# Designing a minibinder for the helix and strand surface of FtcR

This site on FtcR, a flagellar transcriptional regulator from Pseudomonadota, mixes oily side chains with charges of both signs and a glycine-rich loop. A binder has to settle against all of these at once, although every polar group it covers must give up some contact with water.

Target sequence: MTGTSIYLVDDDEAVRDGLSMLLSTYGMMVETFADPTNFLAHIDEKRPGILLLDLRMPLISGLQVQQKLTERGINWPIVMITGHGDVNACRRAFKAGISDFLGKPIDEDVLLDAIHAAQKLLQTRMEKQEAVDLLARLTSRERQVFDLVCQGFASKDIAGALDISARTIDAHRANIAEKLKTSSVAEFVRLTVAASQ

Starting minibinder: SDNLTPEEEKEQEKLVKAELDALEKEMKEEAKKVKTEKDKQKLFEYLFKQLVNLMRNYGHKVFGKNMDPFFDEMDKVFKAL

Backbone model:
């Protein structure tokens, strides 16, 4: 919970101040922006977080913010804040794949639950990206060996399946272990699952 | 998950359509009971939660491909309220 950034974009100063104060009582670090364009110009990819967006902002909708983030390769969870009876905004948000929605007036417990769910999703997305990046370090042959190790095959069986020497398989396994910083089959399986999320 | 066979995807589409049809019927029945703006907001919030649950259960692809008829009716109902 602590250490995860929360970015709040809403053109209403009372909402920004009220939510920022409320969330700070729970130890949450909140950065607020009145203007989505200013938010997009000043965010730091190295400080991932979750985004609370008001869906009814005039010149740039929350959906346009999501689109701009995607173009930059940023996949942070977005919780849209919707107004009273705004059916068409909700339709557009569902089509865009927004992570969660929060209705106004904002109930404290509902807000905290949405934030906790978004933080868990952020962690999952970061773990997926890390696993994808790690597995991308493997050569094609190393990936074949890695996959068979995950299936429970011993080096001798892998050697037979790939028609190469067991000594060569052992060398591949050593290289895999060095690249992934682990030789644990359980960790290899965890990486495979995380990358598939 | 995202790794559905074509047959599994078609089955999921049938299921989500049935759930959306049931939710549409429920929406229309509950809309008849709406008397105040507070009632209208409660109905909206209820439907919103159900739609989020459907998206979570069926995934963005399956839900997104099949959701428009429900939103068409929801828009009509809420404009009449």
């Amino acid at each position: 919970m602590t250490g995860t950034s929360i970015y709040l974009v809403d053109d209403d100063e009372a909402v920004r101040d009220g939510l920022s104060m409320l969330l700070s009582t729970y130890g949450m670090m909140v950065e607020t922006f009145a203007d989505p364009t200013n938010f997009l110009a000043h965010i730091d990819e190295k400080r991932p977080g979750i985004l609370l967006l008001d869906l009814r902002m005039p010149l740039i909708s929350g959906l346009q913010v999501q689109q701009k983030l995607t173009e930059r390769g940023i996949n942070w969870p977005i919780v849209m804040i919707t107004g009273h009876g705004d059916v068409n905004a909700c339709r557009r948000a569902f089509k865009a794949g927004i992570s969660d929605f929060l209705g106004k007036p904002i109930d404290e417990d509902v807000l905290l639950d949405a934030i906790h769910a978004a933080q868990k999703l952020l962690q999952t997305r970061m773990e997926k990206q890390e696993a994808v990046d790690l597995l991308a370090r493997l050569t094609s042959r190393e990936r074949q060996v890695f996959d068979l190790v995950c299936q429970g095959f011993a080096s001798k069986d892998i050697a037979g399946a790939l028609d190469i020497s067991a000594r060569t398989i052992d060398a591949h396994r050593a290289n895999i272990a060095e690249k992934l910083k682990t030789s644990s089959v359980a960790e290899f399986v965890r990486l495979t699952v995380a990358a598939s999320q | 998950s995202d790794n559905l066979t074509p047959e599994e995807e078609k089955e999921q589409e049938k299921l989500v359509k049935a759930e959306l049809d049931a939710l549409e019927k429920e929406m229309k029945e509950e809309a008849k009971k709406v008397k105040t703006e507070k009632d209208k907001q409660k109905l909206f919030e209820y439907l919103f939660k159900q739609l989020v649950n459907l998206m979570r259960n069926y995934g963005h692809k399956v839900f997104g491909k099949n959701m428009d008829p429900f939103f068409d009716e929801m828009d009509k109902v809420f404009k009449a309220l």

All structures and effects on binding described here come from computation rather than measurement, and may be mistaken.

The binder has 81 residues, and every residue numbered 82 or higher below belongs to the target. Binder helices 2 and 3 face a target helix bearing V87, C90, R91, F94 and K95, a strand bearing D100 and F101, and the loop from G83 to D86. Each candidate is compared with its parent, the best design up to that point.

## The rim and the target helix

Q: What do the swaps E45M and G64V do to the starting design?

A: Predicted affinity increases, and this candidate becomes the parent. Neither original residue has a steady partner, whereas M45 rests against target T82 and G103, and V64 against K95. Binder Q41 loses its hydrogen bond to H84, and H60 its packing against K95. The added nonpolar contact probably outweighs these losses, though neither swap can be credited alone.

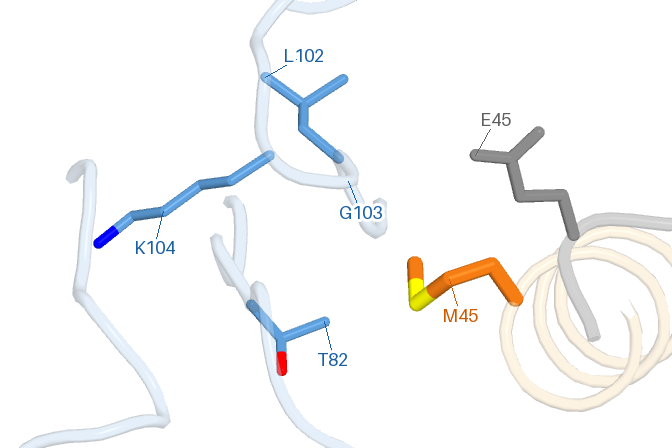
E45M beside target T82, L102, G103 and K104, with the old side chain gray, the new one orange and target residues blue. Here and below, any dashes link polar atoms that lie close in one sampled model; the text goes by what most predictions agree on, which may be fewer bonds.

Q: How does the parent respond to L51F and D68P?

A: The modelled interaction gets much weaker. F51 still meets target F94, but P68 only grazes R91, where aspartate forms salt bridges with both R91 and K95. Proline also lacks a backbone amide hydrogen and may disturb helix 3.

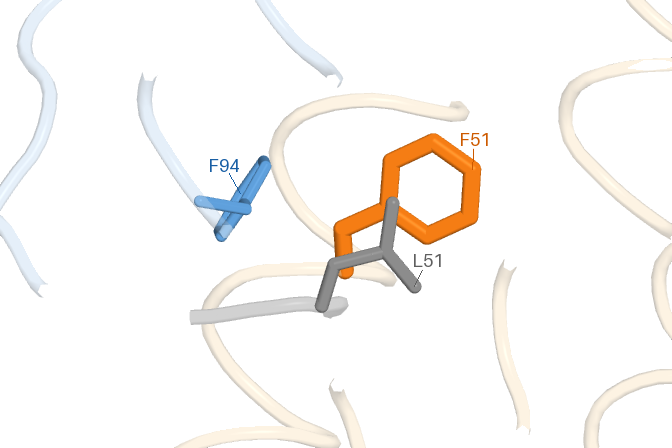
L51F beside target F94.

Q: What follows from F44N, F71N and M74F?

A: The modelled interface deteriorates sharply, and the binder shifts position. F44 covers target G85, D86, V87 and C90, while N44 touches D86 and hydrogen-bonds to the V87 backbone. N71 keeps R91 but gives up V87 and F94, and F74 stays on V87. Binder L51 and V52 also leave F94. Two small amides probably cannot replace the nonpolar surface of two rings.

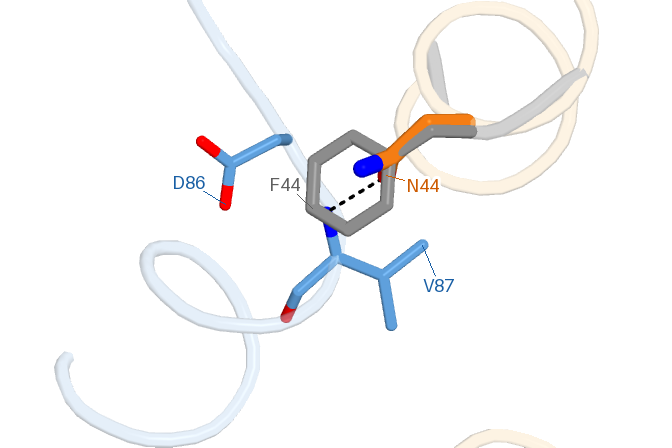
F44N near target D86 and V87, with the old binder laid onto the new pose.

Q: How does a candidate with Q41E, V64M and F71Q fare?

A: It is expected to be a far weaker binder. Position 41 moves its backbone hydrogen bond from target G83 to G85, and M64 reaches F94 as well as K95. However, Q71 retains only packing against R91, and binder M67 loses R91 and K95. A polar group in place of the ring over V87 and F94 is a likely cost.

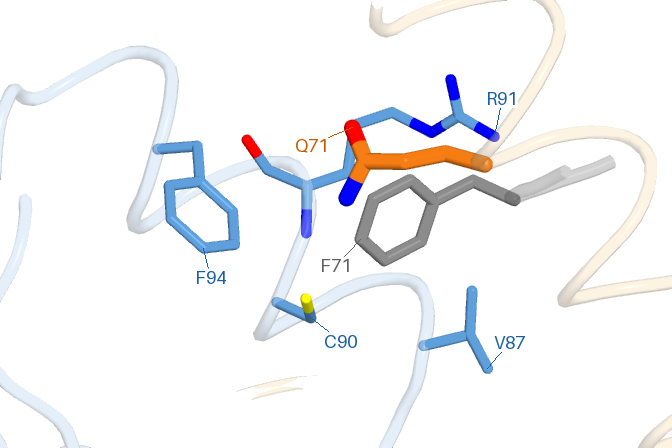
F71Q with target V87, C90, R91 and F94.

Q: What is the effect of M55I with F71Y?

A: The pair is predicted to destabilize the complex greatly. I55 touches target F94, as methionine does. Y71 keeps R91 and F94 but loses V87 and the backbone hydrogen bond to R91. The added hydroxyl or the branched isoleucine may fit poorly, though these modest contact changes hardly explain so large a drop.

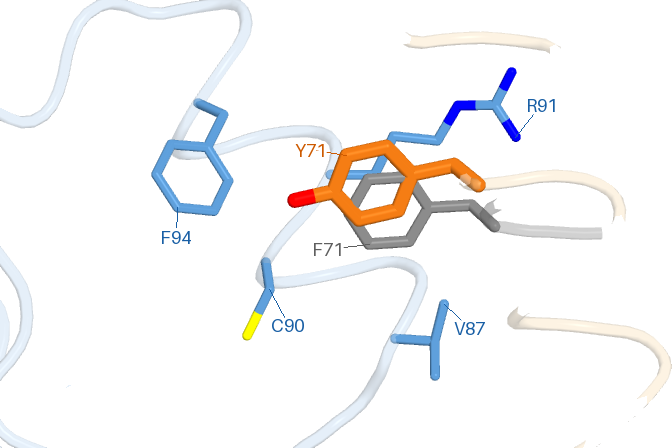
F71Y with target V87, C90, R91 and F94.

## Around target R91, F94 and K95

Q: Where do Q41E, D68E and D75E leave the design?

A: Predicted affinity is about the same, so the parent stays. E68 preserves the salt bridges to target R91 and K95. E75 bridges to R91 and hydrogen-bonds to N88, where the shorter aspartate scarcely reaches the target, while E41 loses the bond to G83. Gains and losses may cancel, or exposed charge pairs may simply add little.

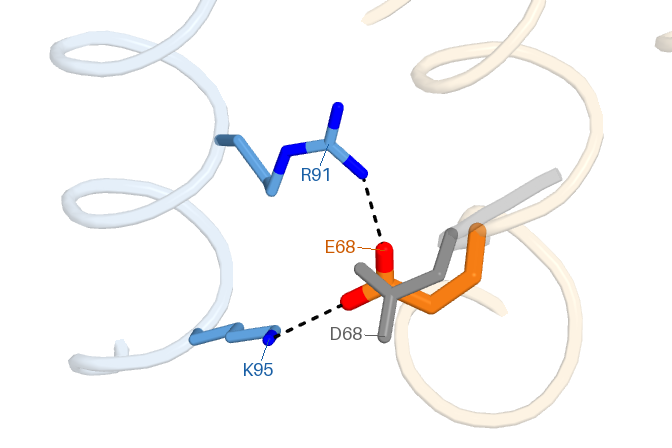
D68E beside target R91 and K95.

Q: What happens with F63Y, M74K and D75G?

A: Predicted affinity decreases steeply, and no reliable bound arrangement emerges, so the new contacts are unknown. In the parent, F63 lies against target F94 and M74 against V87. Making both more polar could be costly, and glycine could loosen the helix.

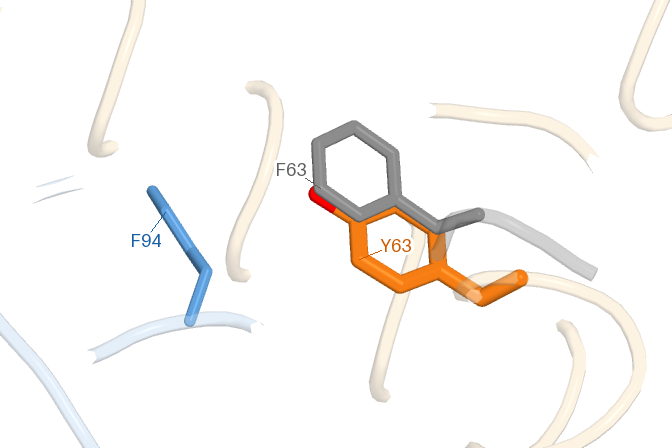
F63Y with target F94.

Q: How do F48Y and F71Y compare with the parent's phenylalanines?

A: The modelled interaction gets weaker. Y48 still touches target C90, F94 and F101, and Y71 keeps V87, R91 and F94, so the contacts offer no explanation. One possibility is the cost of taking hydroxyl groups out of water and onto a largely nonpolar patch.

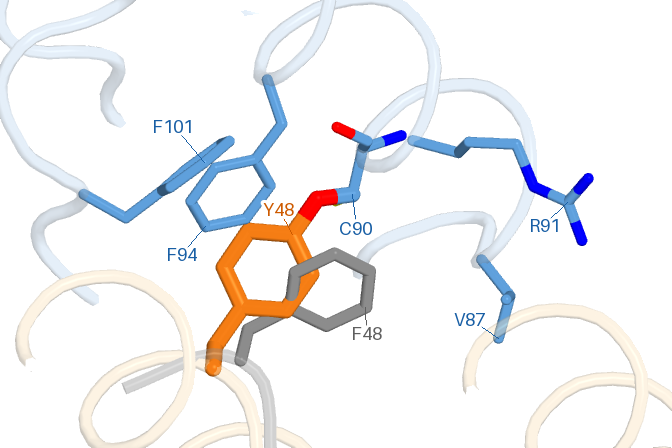
F48Y among target V87, C90, R91, F94 and F101.

Q: What comes of H60S and V64W?

A: This candidate is expected to be a weaker binder. S60 lacks the histidine's hydrogen bonds to the backbone of target F94 and K95. W64 adds F94 to valine's K95 contact, but binder M67 loses its packing on R91 and F71 its backbone bond there. The bulky indole may be displacing its neighbours.

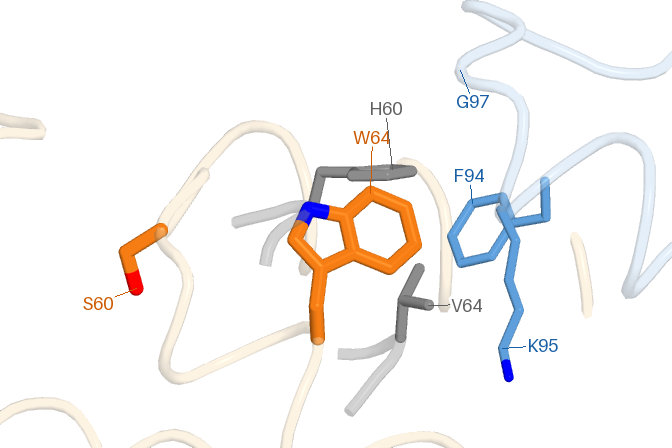
V64W and H60S near target F94, K95 and G97.

Q: What do F63L, M67Y and F71Y do together?

A: They are predicted to destabilize the complex. L63 remains on target F94. Y67 keeps F94 and bonds to the K95 backbone but leaves R91, while Y71 loses F94 and its backbone bond to R91. Poorer coverage of the target helix plausibly outweighs a new contact between binder M55 and S99.

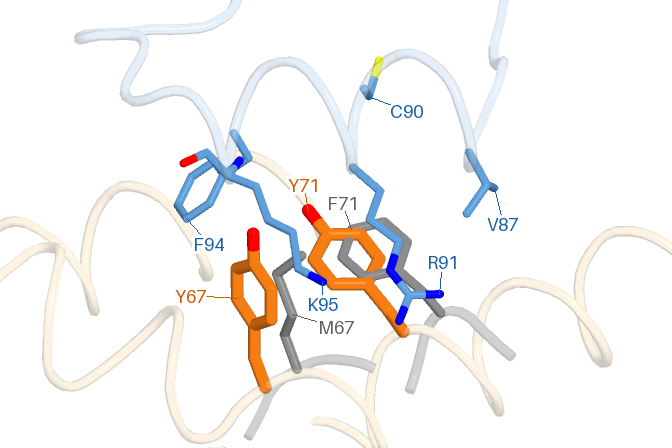
F71Y and M67Y with target V87, C90, R91, F94 and K95.

## Across the target strand and helix

Q: How does the design fare with M45R, L51E and D68H?

A: The modelled interface deteriorates severely. R45 lies against target V110 instead of T82 and G103, and E51 puts a carboxylate where leucine meets F94. H68 hydrogen-bonds to R91 but forms neither of aspartate's salt bridges. Charge against the F94 ring is a plausible liability, although all three swaps may contribute.

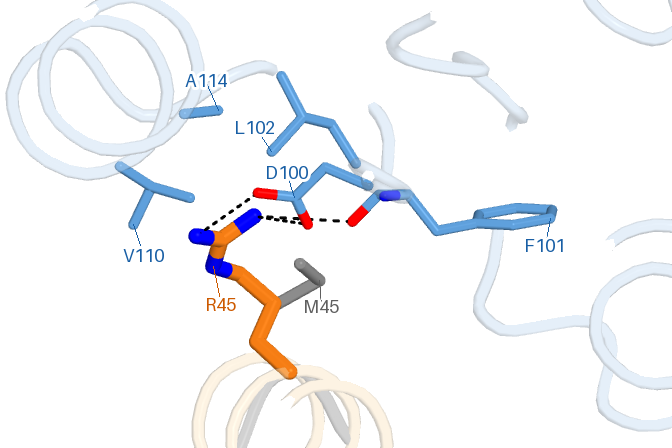
M45R near target D100, F101, L102, V110 and A114, with the old binder laid onto the new pose.

Q: What results from F48L, D68F and M74R?

A: Predicted affinity decreases. L48 retains target C90, F94 and F101 with a smaller side chain, F68 replaces salt bridges with packing on R91 and K95, and R74 lets go of V87. Binder F44, H60 and V64 also lose contacts, suggesting that the cost is spread across the interface.

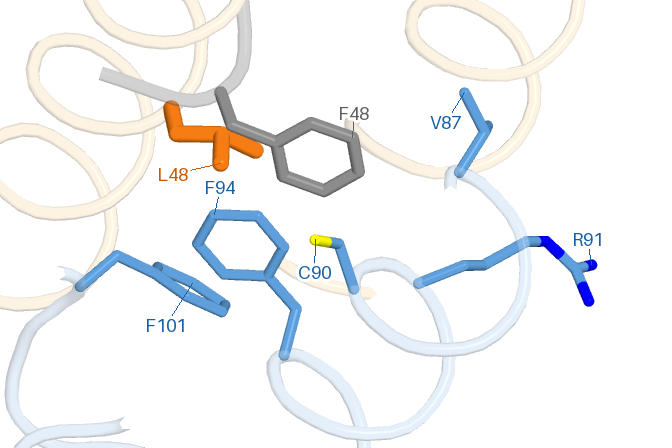
F48L among target V87, C90, R91, F94 and F101.

Q: What do Q41N and M67Y change?

A: The modelled interaction is essentially unchanged. N41 only brushes the target loop, losing the hydrogen bond to G83. Y67 gives up K95, keeps R91 and F94, and bonds to the R91 backbone, while binder F71 loses its own bond to R91. Tyrosine thus seems tolerable at position 67, at least with F63 and F71 present.

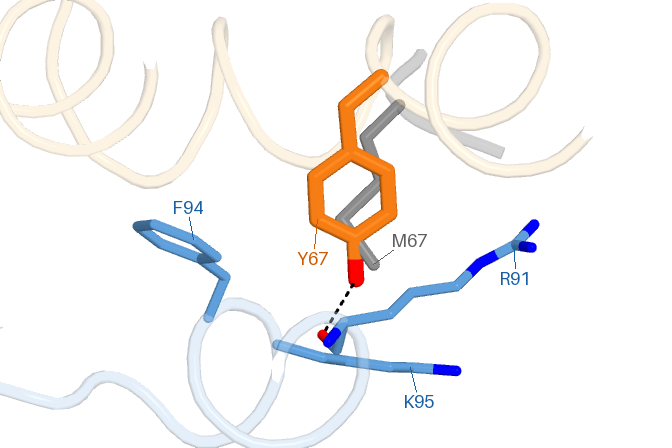
M67Y beside target R91, F94 and K95.

Q: How does a candidate carrying F63A, F71W and D75I compare?

A: It is expected to bind about as well as the parent, which is kept. A63 no longer reaches target F94, and binder M67 loses R91 and K95. Meanwhile W71 spans V87, C90, R91 and F94, I75 settles onto V87, and binder V64 gains F94. The new nonpolar packing may offset the losses.

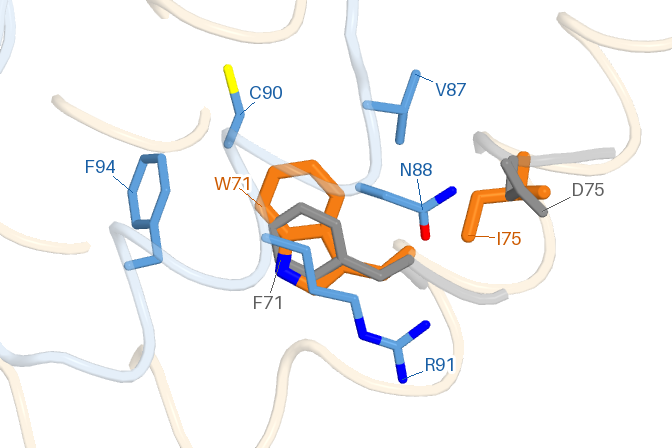
F71W and D75I with target V87, N88, C90, R91 and F94.

## The loop, the strand edge and target V87

Q: What is the outcome of M45L, D68S and D75Y?

A: Predicted affinity holds roughly level, and the swaps are not carried forward. L45 keeps target G103 and trades T82 for F101. S68 loses both salt bridges, while Y75 makes fuller contact with V87 and N88 than aspartate does. Either those bridges are dispensable or the other swaps compensate.

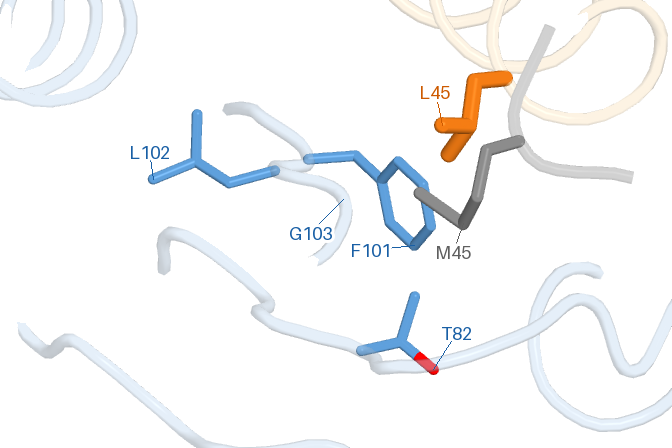
M45L beside target T82, F101, L102 and G103.

Q: What follows from F44L, K49R and H60Q?

A: The modelled interface improves, making this candidate the parent. R49 keeps lysine's salt bridge to target D100 and adds a hydrogen bond to the F101 backbone. L44 holds G85 and D86 but releases V87 and C90, and Q60 loses the backbone bonds to F94 and K95. Arginine's several hydrogen-bond donors may suit the strand edge, though that swap is not tested alone.

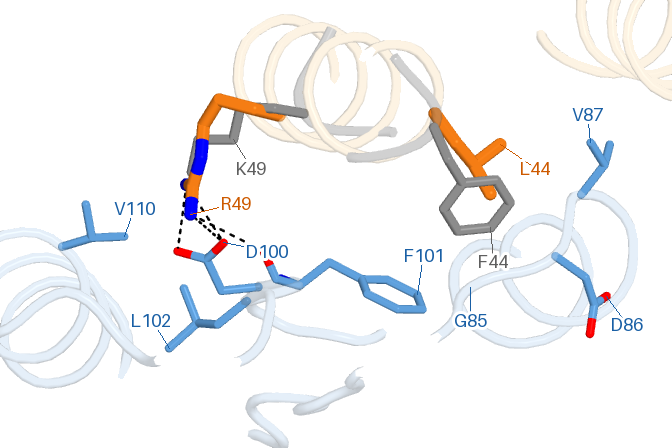
F44L and K49R with target G85, D86, V87, D100, F101, L102 and V110.

Q: How does this parent respond to D68E, M74W and D75F?

A: The modelled interaction stays much the same, and the parent is retained. E68 keeps both salt bridges, and F75 gains packing on target V87 and N88, but W74 only skims V87. Binder F71 gains V87 while losing F94 and its backbone bond to R91, and M67 leaves R91. The extra bulk appears mainly to redistribute contact.

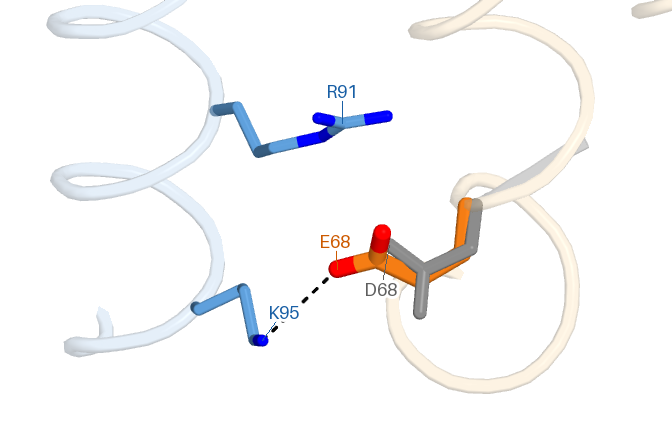
D68E with target R91 and K95.

## The whole interface

The best design carries F44L, E45M, K49R, H60Q and G64V, and is expected to be a far stronger binder than the start.

Its sequence: SDNLTPEEEKEQEKLVKAELDALEKEMKEEAKKVKTEKDKQKLLMYLFRQLVNLMRNYGQKVFVKNMDPFFDEMDKVFKAL

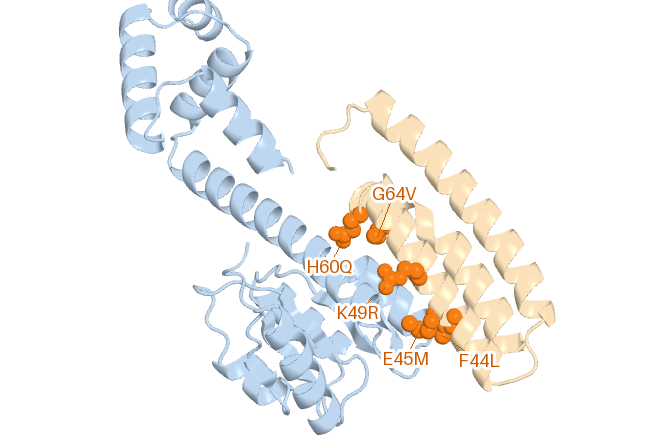
The final complex, with the target pale blue, the binder pale orange and side chains that differ from the start as orange spheres.

The predictions favor a nonpolar core. Binder L51, V52, M55, F63, M67 and F71 surround target F94, F48 covers C90 and F101, and M74 and F78 cover V87. Position 71 seems to want a large hydrophobic ring: tryptophan is tolerated, whereas every candidate with asparagine, glutamine or tyrosine there has lower predicted affinity, always alongside other swaps.

Around that core, the favored design matches charges, with binder R49 and R56 facing target D100, D68 facing R91 and K95, and D72 facing R91. Moderate nonpolar side chains suit the rim, such as methionine or leucine at 45 and valine at 64. Leucine serves at 44, glutamate is accepted at 68, and positions 41 and 75 allow some variety.

The predictions disfavor combinations that put charge at binder positions 51 or 74, proline or a new glycine in helix 3, or polar groups in place of the phenylalanines at 48 and 71.